# Mutating an antibody Fv against a Noviherbaspirillum HPF/RaiA family ribosome-associated protein

Target sequence: MRIAIHSPSFNLTAALQEHTLERLRLALSHARHRVRRVTVRLRDLNGPRGGIDKQCGIHVAIDGVGDVVVAEKDRDLYAAIARAAERLGRGVTRRIRQKRQRTAPPRF

Starting Fv: VH: EVQLQESGPSLVKPSQTLSLTCSVTGDSLAFYFFSWIRKFPGNKLEYMGYINFNGQIFYHPSLKSRISITRDTSKNQHYLQLSSVTTEDTATYYCANLSGQYWGEGTLVTVSA VL: DIVLTQSPATLSVTPGDSVSLSCRASQSVETRLHWYQQKSHESPRLLIKYATERESGIPSRFSGSGSGTDFTLSINSVETEDFGMYFCQQHGTNPLTFGGGTKLEIK

Here is the predicted structure of the unmutated complex.
Amino acid sequence: MRIAIHSPSFNLTAALQEHTLERLRLALSHARHRVRRVTVRLRDLNGPRGGIDKQCGIHVAIDGVGDVVVAEKDRDLYAAIARAAERLGRGVTRRIRQKRQRTAPPRF
Amino acid sequence: EVQLQESGPSLVKPSQTLSLTCSVTGDSLAFYFFSWIRKFPGNKLEYMGYINFNGQIFYHPSLKSRISITRDTSKNQHYLQLSSVTTEDTATYYCANLSGQYWGEGTLVTVSA
Amino acid sequence: DIVLTQSPATLSVTPGDSVSLSCRASQSVETRLHWYQQKSHESPRLLIKYATERESGIPSRFSGSGSGTDFTLSINSVETEDFGMYFCQQHGTNPLTFGGGTKLEIK
């Protein structure tokens, strides 16, 4: 598994890295052996002043299942990361479940 | 589920290079990054440095001229080298993951003539 | 270079007492502050991350509060196993730094 965090709008501090990695670990723990690549993009969207302008996008490539992509926005970057990771975990679970159903004979 | 163990000499002479190894075992190691921390006599802790996920290394500025942190990801080992040691480098040396969830047992290194 | 000042240096209490330990930063670290416990002959143990988030497996009698420059670790009804050293650590700005510690000891 390879993990990349791109943070063009923010300094990639120890706290930011730790938070991001912890949230990814929790979200992907059930599928970690099938995950090939995780890419995180942290951006300040330069939206309305003082608005919901921090974005976390996460792209995961999963063997035998395909890709899952999520994004969340928040006023707080750490909250955006937490919610994006939770949504990712549910999306990965859903995609794996759909794959298992497709290995069953077609119903017609 | 992550375990860390420091290894290396417990006694080093002044002006020599201190070399320590952190051996990491466990599951999901791709999600963890490791750092070196030392505790001086008198309970003072110093964060010596760490490697981030990109392989970029951050050193404490006071150590920058003397410290080297490297890793061998194929062996799950992280290395500390501290050159030109003095008696002021006597401390318990720890490796830990960056978030501080997992720590090695620590190894006391005494610098004495 | 962010200096973390912990007070008191030593706190003597009886089991069952509730206590508060202070950590002050020389400049804002927002919420990027962690609390550790270290007992004699043991490695540090993470208690609270990001000022308020209790680490998994940490008893609910431990809680953290504060932001910016002023932070508090609270222990409700101290138990005999809680005696030892307590350190705060900031993760906001390099170099990462620790406070000088508070010793919690039995009265």

Residues are numbered sequentially along each chain, not by an antibody scheme. All structures and outcomes here were predicted computationally, and none was tested experimentally.

The site was largely helical. The heavy chain covered a hydrophobic patch of target M1, I3, I5, L21 and L24, reached the basic target residues R25 and R32, and lay against target A14, Q17 and E18. The light chain met target A14, A15, H19, E22, R23 and Y78.

## Variant 1: heavy-chain A30W + Q101H

Heavy-chain A30W + Q101H was predicted to weaken binding greatly, so the starting design stayed. Heavy-chain A30 had grazed target I3, and heavy-chain Q101 had grazed target E22 and R25. The variant could not be placed reliably on the target, leaving no new contacts to explain the loss.

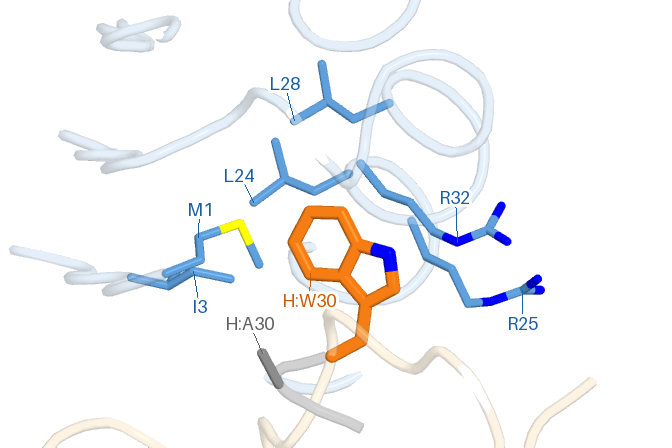
Heavy-chain A30W, with the old side chain gray, the new one orange, and target residues including M1, I3 and R25 blue. Here and below, any dashes link polar atoms that lie close in one sampled model; the description keeps to bonds found in a majority of the models.

## Variant 2: heavy-chain F53L

Heavy-chain F53L was predicted to strengthen binding and gave the best design so far. In CDR-H2, phenylalanine had rested on target I5, whereas leucine lay against target I3 and L21. Heavy-chain N54 gained a hydrogen bond to the target I5 backbone, although light-chain E53 lost its salt bridge to target R23. The smaller, branched side chain probably fitted this hydrophobic patch better.

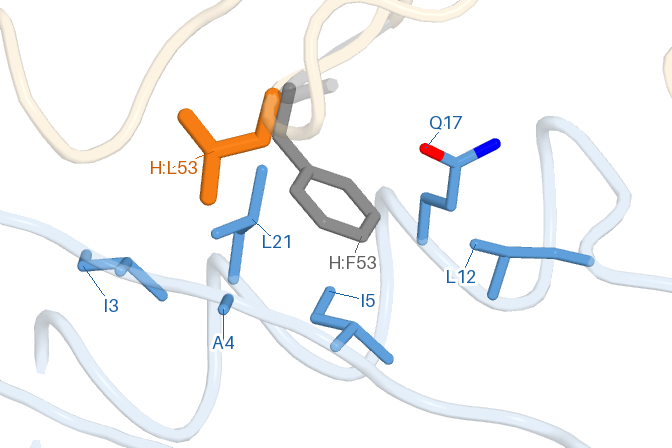
Heavy-chain F53L beside target I3, I5, Q17 and L21.

## Variant 3: light-chain R32L

Light-chain R32L was predicted to be harmless but brought no gain, and it was not kept. The CDR-L1 arginine had touched target A15 and Y78, hydrogen-bonding to the latter. Leucine retained only target A15, while heavy-chain F31 picked up target L28. The bond to target Y78 therefore seemed dispensable.

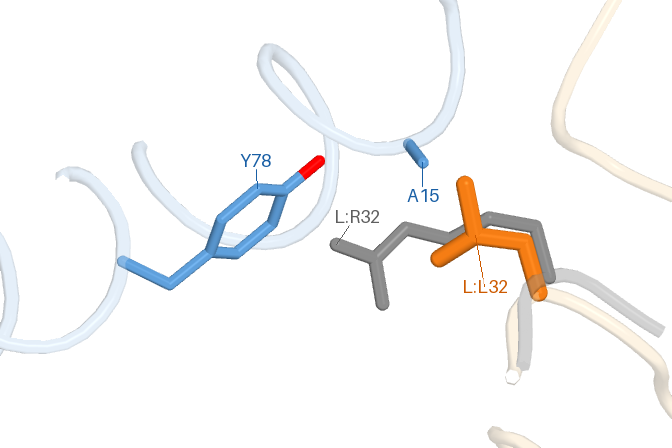
Light-chain R32L with target A15 and Y78.

## Variant 4: heavy-chain F31W + F33V

Heavy-chain F31W + F33V was predicted to stabilize the complex, and both CDR-H1 mutations were carried forward. Heavy-chain F31 had contacted target M1, I3, L24 and R25. Tryptophan gave up target L24 but extended to L28, R32 and V35, and its backbone hydrogen-bonded to target R25. Valine only brushed target Q17 and L21, where heavy-chain F33 had packed. The broad indole plausibly covered more nonpolar surface, though neither mutation was tested alone.

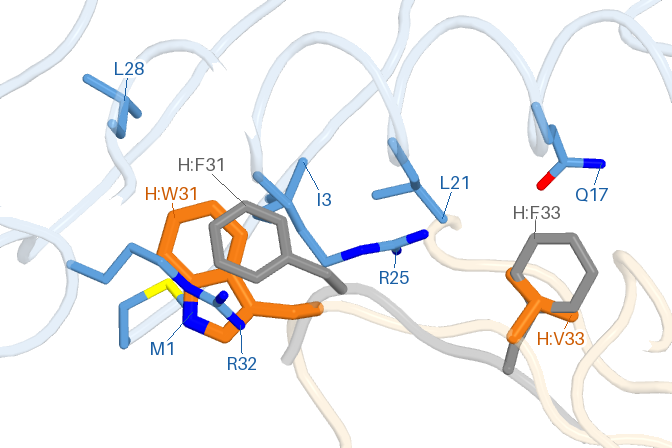
Heavy-chain F31W + F33V with target M1, I3, Q17, L21, R25, L28 and R32.

## Variant 5: heavy-chain L98T + S99K

The CDR-H3 pair heavy-chain L98T + S99K was predicted to be harmful and was dropped. Threonine kept leucine's contact with target E18 but lost target A14. Lysine, like serine, lay against target E18, and it added a salt bridge to target E22. Meanwhile, heavy-chain W31 lost its hydrogen bond to target R25 and its contacts with target R32 and V35. These losses may have outweighed the new charge pair.

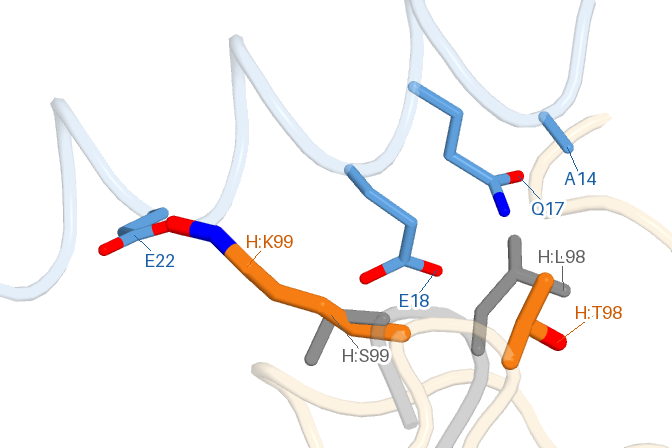
Heavy-chain L98T + S99K near target A14, E18 and E22.

## Variant 6: heavy-chain Y50W + L98F

Heavy-chain Y50W + L98F was predicted to weaken binding, leaving variant 4 the best design so far. In CDR-H2, tryptophan settled on target A14, which tyrosine had only skimmed. Phenylalanine added target A15 to leucine's contacts with target A14 and E18. However, heavy-chain N54 lost its bond to target I5, and light-chain R32 left target A15, suggesting that the larger rings displaced their neighbours.

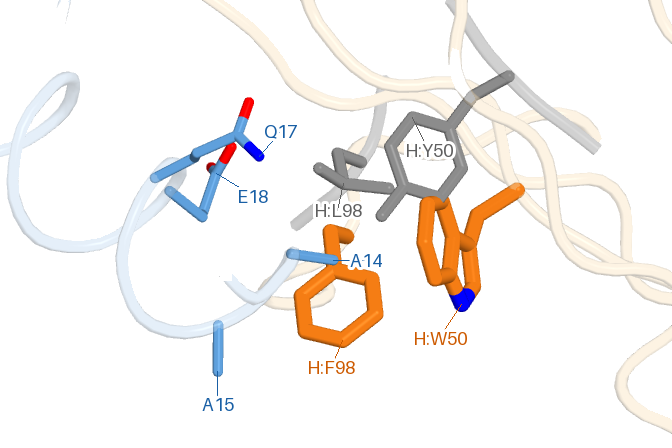
Heavy-chain Y50W + L98F around target A14, A15, Q17 and E18.

## Variant 7: heavy-chain D27E + Y50W + N52Y

Together, heavy-chain D27E + Y50W + N52Y were predicted to destabilize the complex severely and were discarded. Glutamate preserved the salt bridge to target R32, tryptophan again met target A14, and tyrosine added target A14 to asparagine's contact with target Q17. Light-chain L96 lost target A14, and heavy-chain N54 lost its bond to target I5. Crowding around the target alanine was a possible cause.

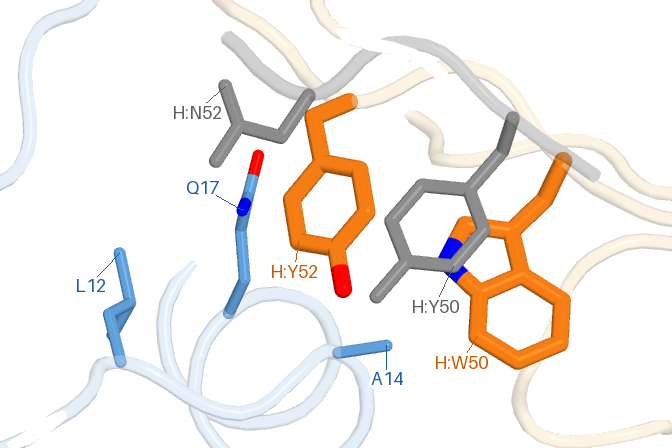
Heavy-chain Y50W + N52Y with target L12, A14 and Q17.

## Variant 8: heavy-chain D27Y

Heavy-chain D27Y was predicted to weaken binding, so aspartate stayed. Tyrosine at this CDR-H1 position still lay against target R32 but could not form the salt bridge. Light-chain R32 also lost its bond to target Y78, a loss tolerated in variant 3, so the missing negative charge was the likelier explanation.

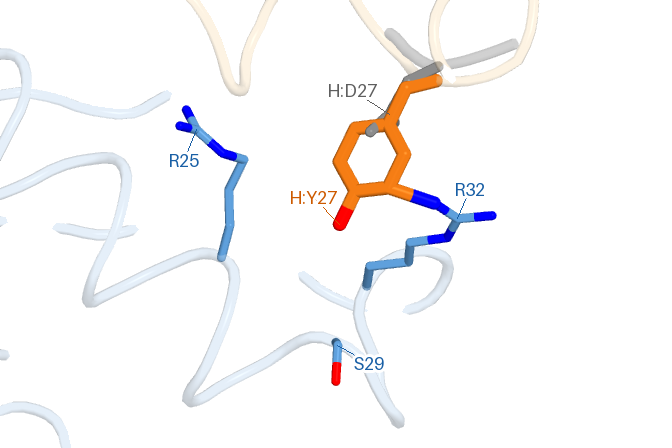
Heavy-chain D27Y beside target R25, S29 and R32.

## Variant 9: heavy-chain V33T + light-chain L96N

Heavy-chain V33T + light-chain L96N was predicted to be harmful and was set aside. Threonine hydrogen-bonded to target Q17, which valine had hardly reached, but heavy-chain N52 lost its packing there. In CDR-L3, asparagine failed to keep leucine's hold on target A14. Removing a nonpolar partner from that methyl group may have cost more than the new bond returned.

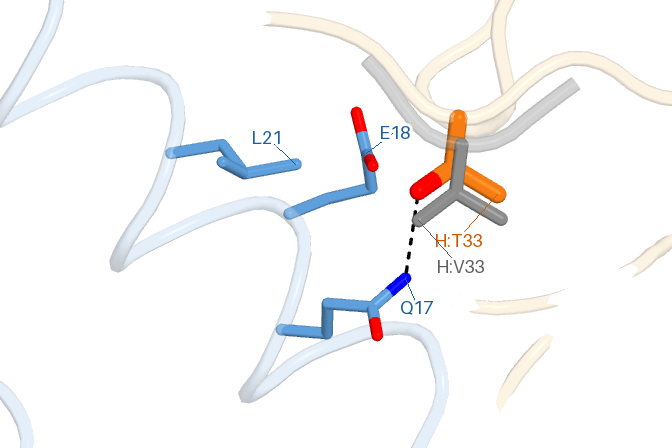
Heavy-chain V33T with target Q17, E18 and L21.

## Variant 10: heavy-chain N54M

Heavy-chain N54M was predicted to leave binding about unchanged and was not adopted. Methionine replaced asparagine's hydrogen bond to the target I5 backbone with packing against target A4 and I5. Heavy-chain Y50 and N52 gained hydrogen bonds to target Q17, while heavy-chain L53 lost target I5. The gains and losses appeared to cancel.

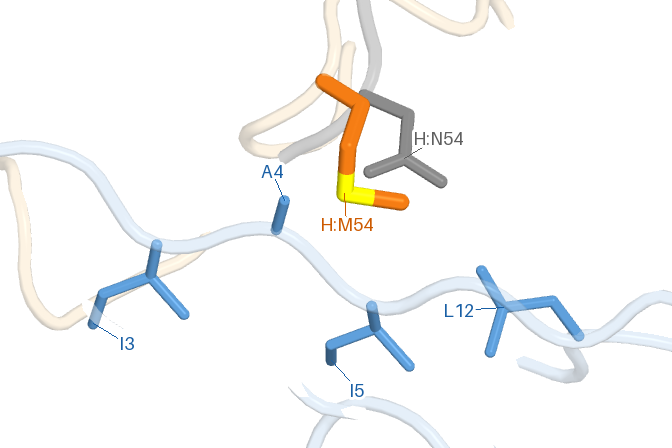
Heavy-chain N54M alongside target I3, A4, I5 and L12.

## Variant 11: heavy-chain W31L + light-chain H91T

Heavy-chain W31L + light-chain H91T was predicted to destabilize the complex and was rejected. Leucine kept target M1, I3 and the hydrogen bond to R25, but lost tryptophan's packing against target R25, L28, R32 and V35. In CDR-L3, histidine had contacted target A14, A15 and E18, whereas threonine merely grazed A15. The Fv also shifted on the target, perhaps because the smaller side chains anchored it less well.

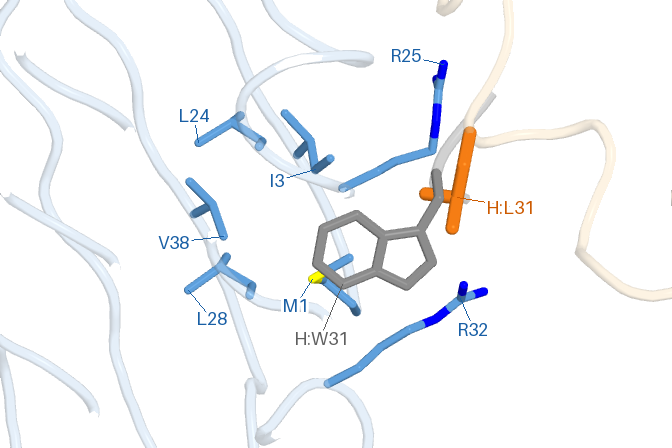
Heavy-chain W31L among target M1, I3, R25, L28 and R32.

## Variant 12: heavy-chain S99G + light-chain H91I + N94D

Heavy-chain S99G + light-chain H91I + N94D was predicted to be helpful and replaced variant 4 as the best design so far. Where serine had packed against target E18, glycine made a backbone hydrogen bond. Isoleucine narrowed histidine's contacts to target A15 and formed a backbone-to-backbone hydrogen bond with it. Light-chain D94 just reached target A14, whereas asparagine had made no lasting contact. A closer main-chain fit to the helix may have helped, but no single mutation could be credited.

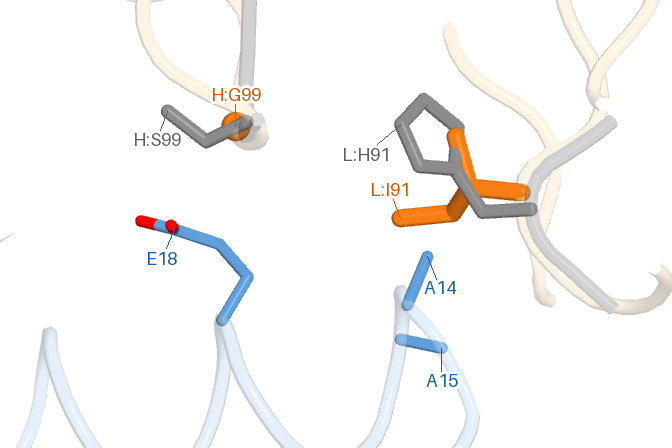
Heavy-chain S99G + light-chain H91I with target A14, A15 and E18.

## Variant 13: heavy-chain Y50I + Q101K

Heavy-chain Y50I + Q101K was predicted to weaken binding relative to variant 12 and was not kept. Heavy-chain Y50 had by then packed against target A14, and heavy-chain Q101 in CDR-H3 had lightly touched target E18, E22 and R25. Neither replacement held a consistent contact, despite the acidic residues near the lysine. Light-chain Y50 also lost a hydrogen bond to the target A15 backbone, so the grip on the helix probably loosened.

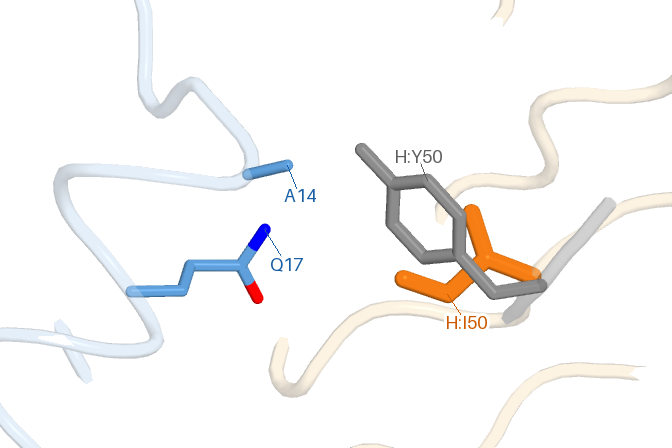
Heavy-chain Y50I near target A14 and Q17.

## Variant 14: heavy-chain N52Q + G99R

Heavy-chain N52Q + G99R was predicted to be very harmful and was dropped. Glutamine kept asparagine's contact with target Q17 and added a hydrogen bond to the target L12 backbone. Arginine traded glycine's bond to target E18 for a salt bridge with target E22. Heavy-chain W31 lost the same contacts as in variant 5, suggesting that a long cation at heavy-chain position 99 disturbed CDR-H1 packing.

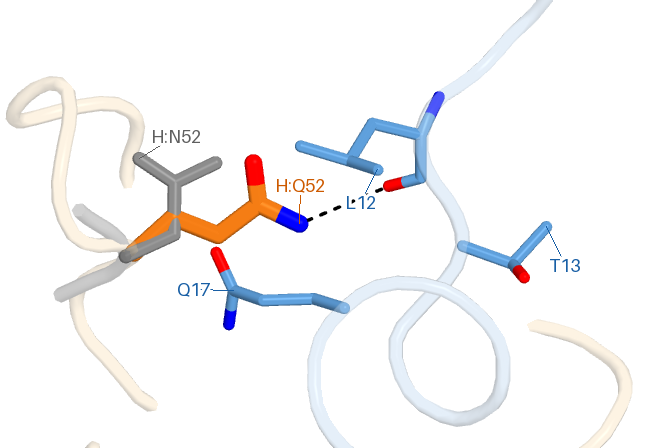
Heavy-chain N52Q beside target L12, T13 and Q17.

## Variant 15: heavy-chain A30T + L53Y + G99S

Heavy-chain A30T + L53Y + G99S was predicted to destabilize the complex and was not retained. Threonine only skimmed target M1, where alanine had packed. Tyrosine kept leucine's contacts with target I3, I5 and L21 and bonded to the I5 backbone, but the backbone bond to target Q17 disappeared. Serine exchanged glycine's bond to target E18 for packing there and a bond to target E22. Heavy-chain W31 lost target L28 and V35, and heavy-chain N54 lost its bond to target I5, which may explain the decline.

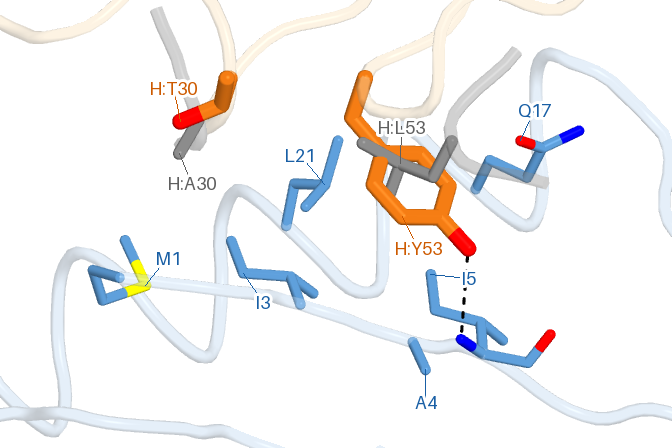
Heavy-chain A30T + L53Y with target M1, I3, I5, Q17 and L21.

## The best design

Variant 12 was the best overall and was predicted to bind far more strongly than the start. It carried heavy-chain F31W + F33V + F53L + S99G and light-chain H91I + N94D.

Final Fv: VH: EVQLQESGPSLVKPSQTLSLTCSVTGDSLAWYVFSWIRKFPGNKLEYMGYINLNGQIFYHPSLKSRISITRDTSKNQHYLQLSSVTTEDTATYYCANLGGQYWGEGTLVTVSA VL: DIVLTQSPATLSVTPGDSVSLSCRASQSVETRLHWYQQKSHESPRLLIKYATERESGIPSRFSGSGSGTDFTLSINSVETEDFGMYFCQQIGTDPLTFGGGTKLEIK

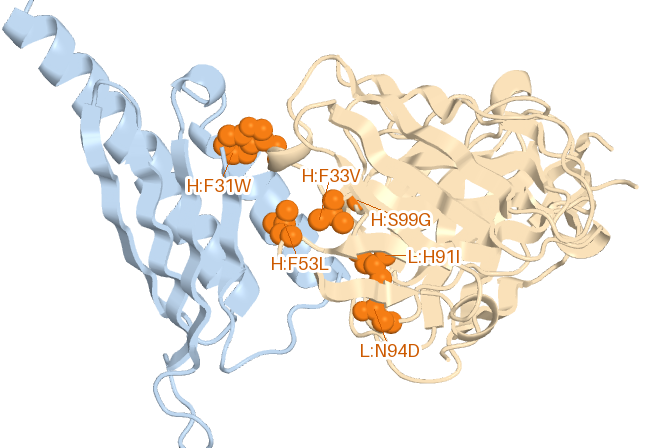
The whole final complex, with the target pale blue, the binder pale orange, and side chains that differ from the start as orange spheres.

## What this target wants from a binder

The predictions favored well-fitted nonpolar cover of the hydrophobic patch: tryptophan at heavy-chain 31, spanning target M1, I3, R25, L28, R32 and V35, and leucine over an aromatic ring at heavy-chain 53. They also favored an acid at heavy-chain 27, facing target R32. Of these preferences, only those at positions 27 and 53 rested on single mutations.

Along target A14, A15 and E18, the favored design made backbone hydrogen bonds through heavy-chain G99 and light-chain I91. Heavy-chain Y50 and L98 and light-chain L96 surrounded target A14, and heavy-chain N52 lay against target Q17. Light-chain 32 tolerated leucine, and heavy-chain 54 tolerated methionine.

Judging from combined mutations, the predictions argued against adding larger rings around target A14, removing its nonpolar partners, shrinking heavy-chain W31, or placing lysine or arginine at heavy-chain 99. New salt bridges and hydrogen bonds did not improve predicted binding when the tryptophan's packing was lost along the way.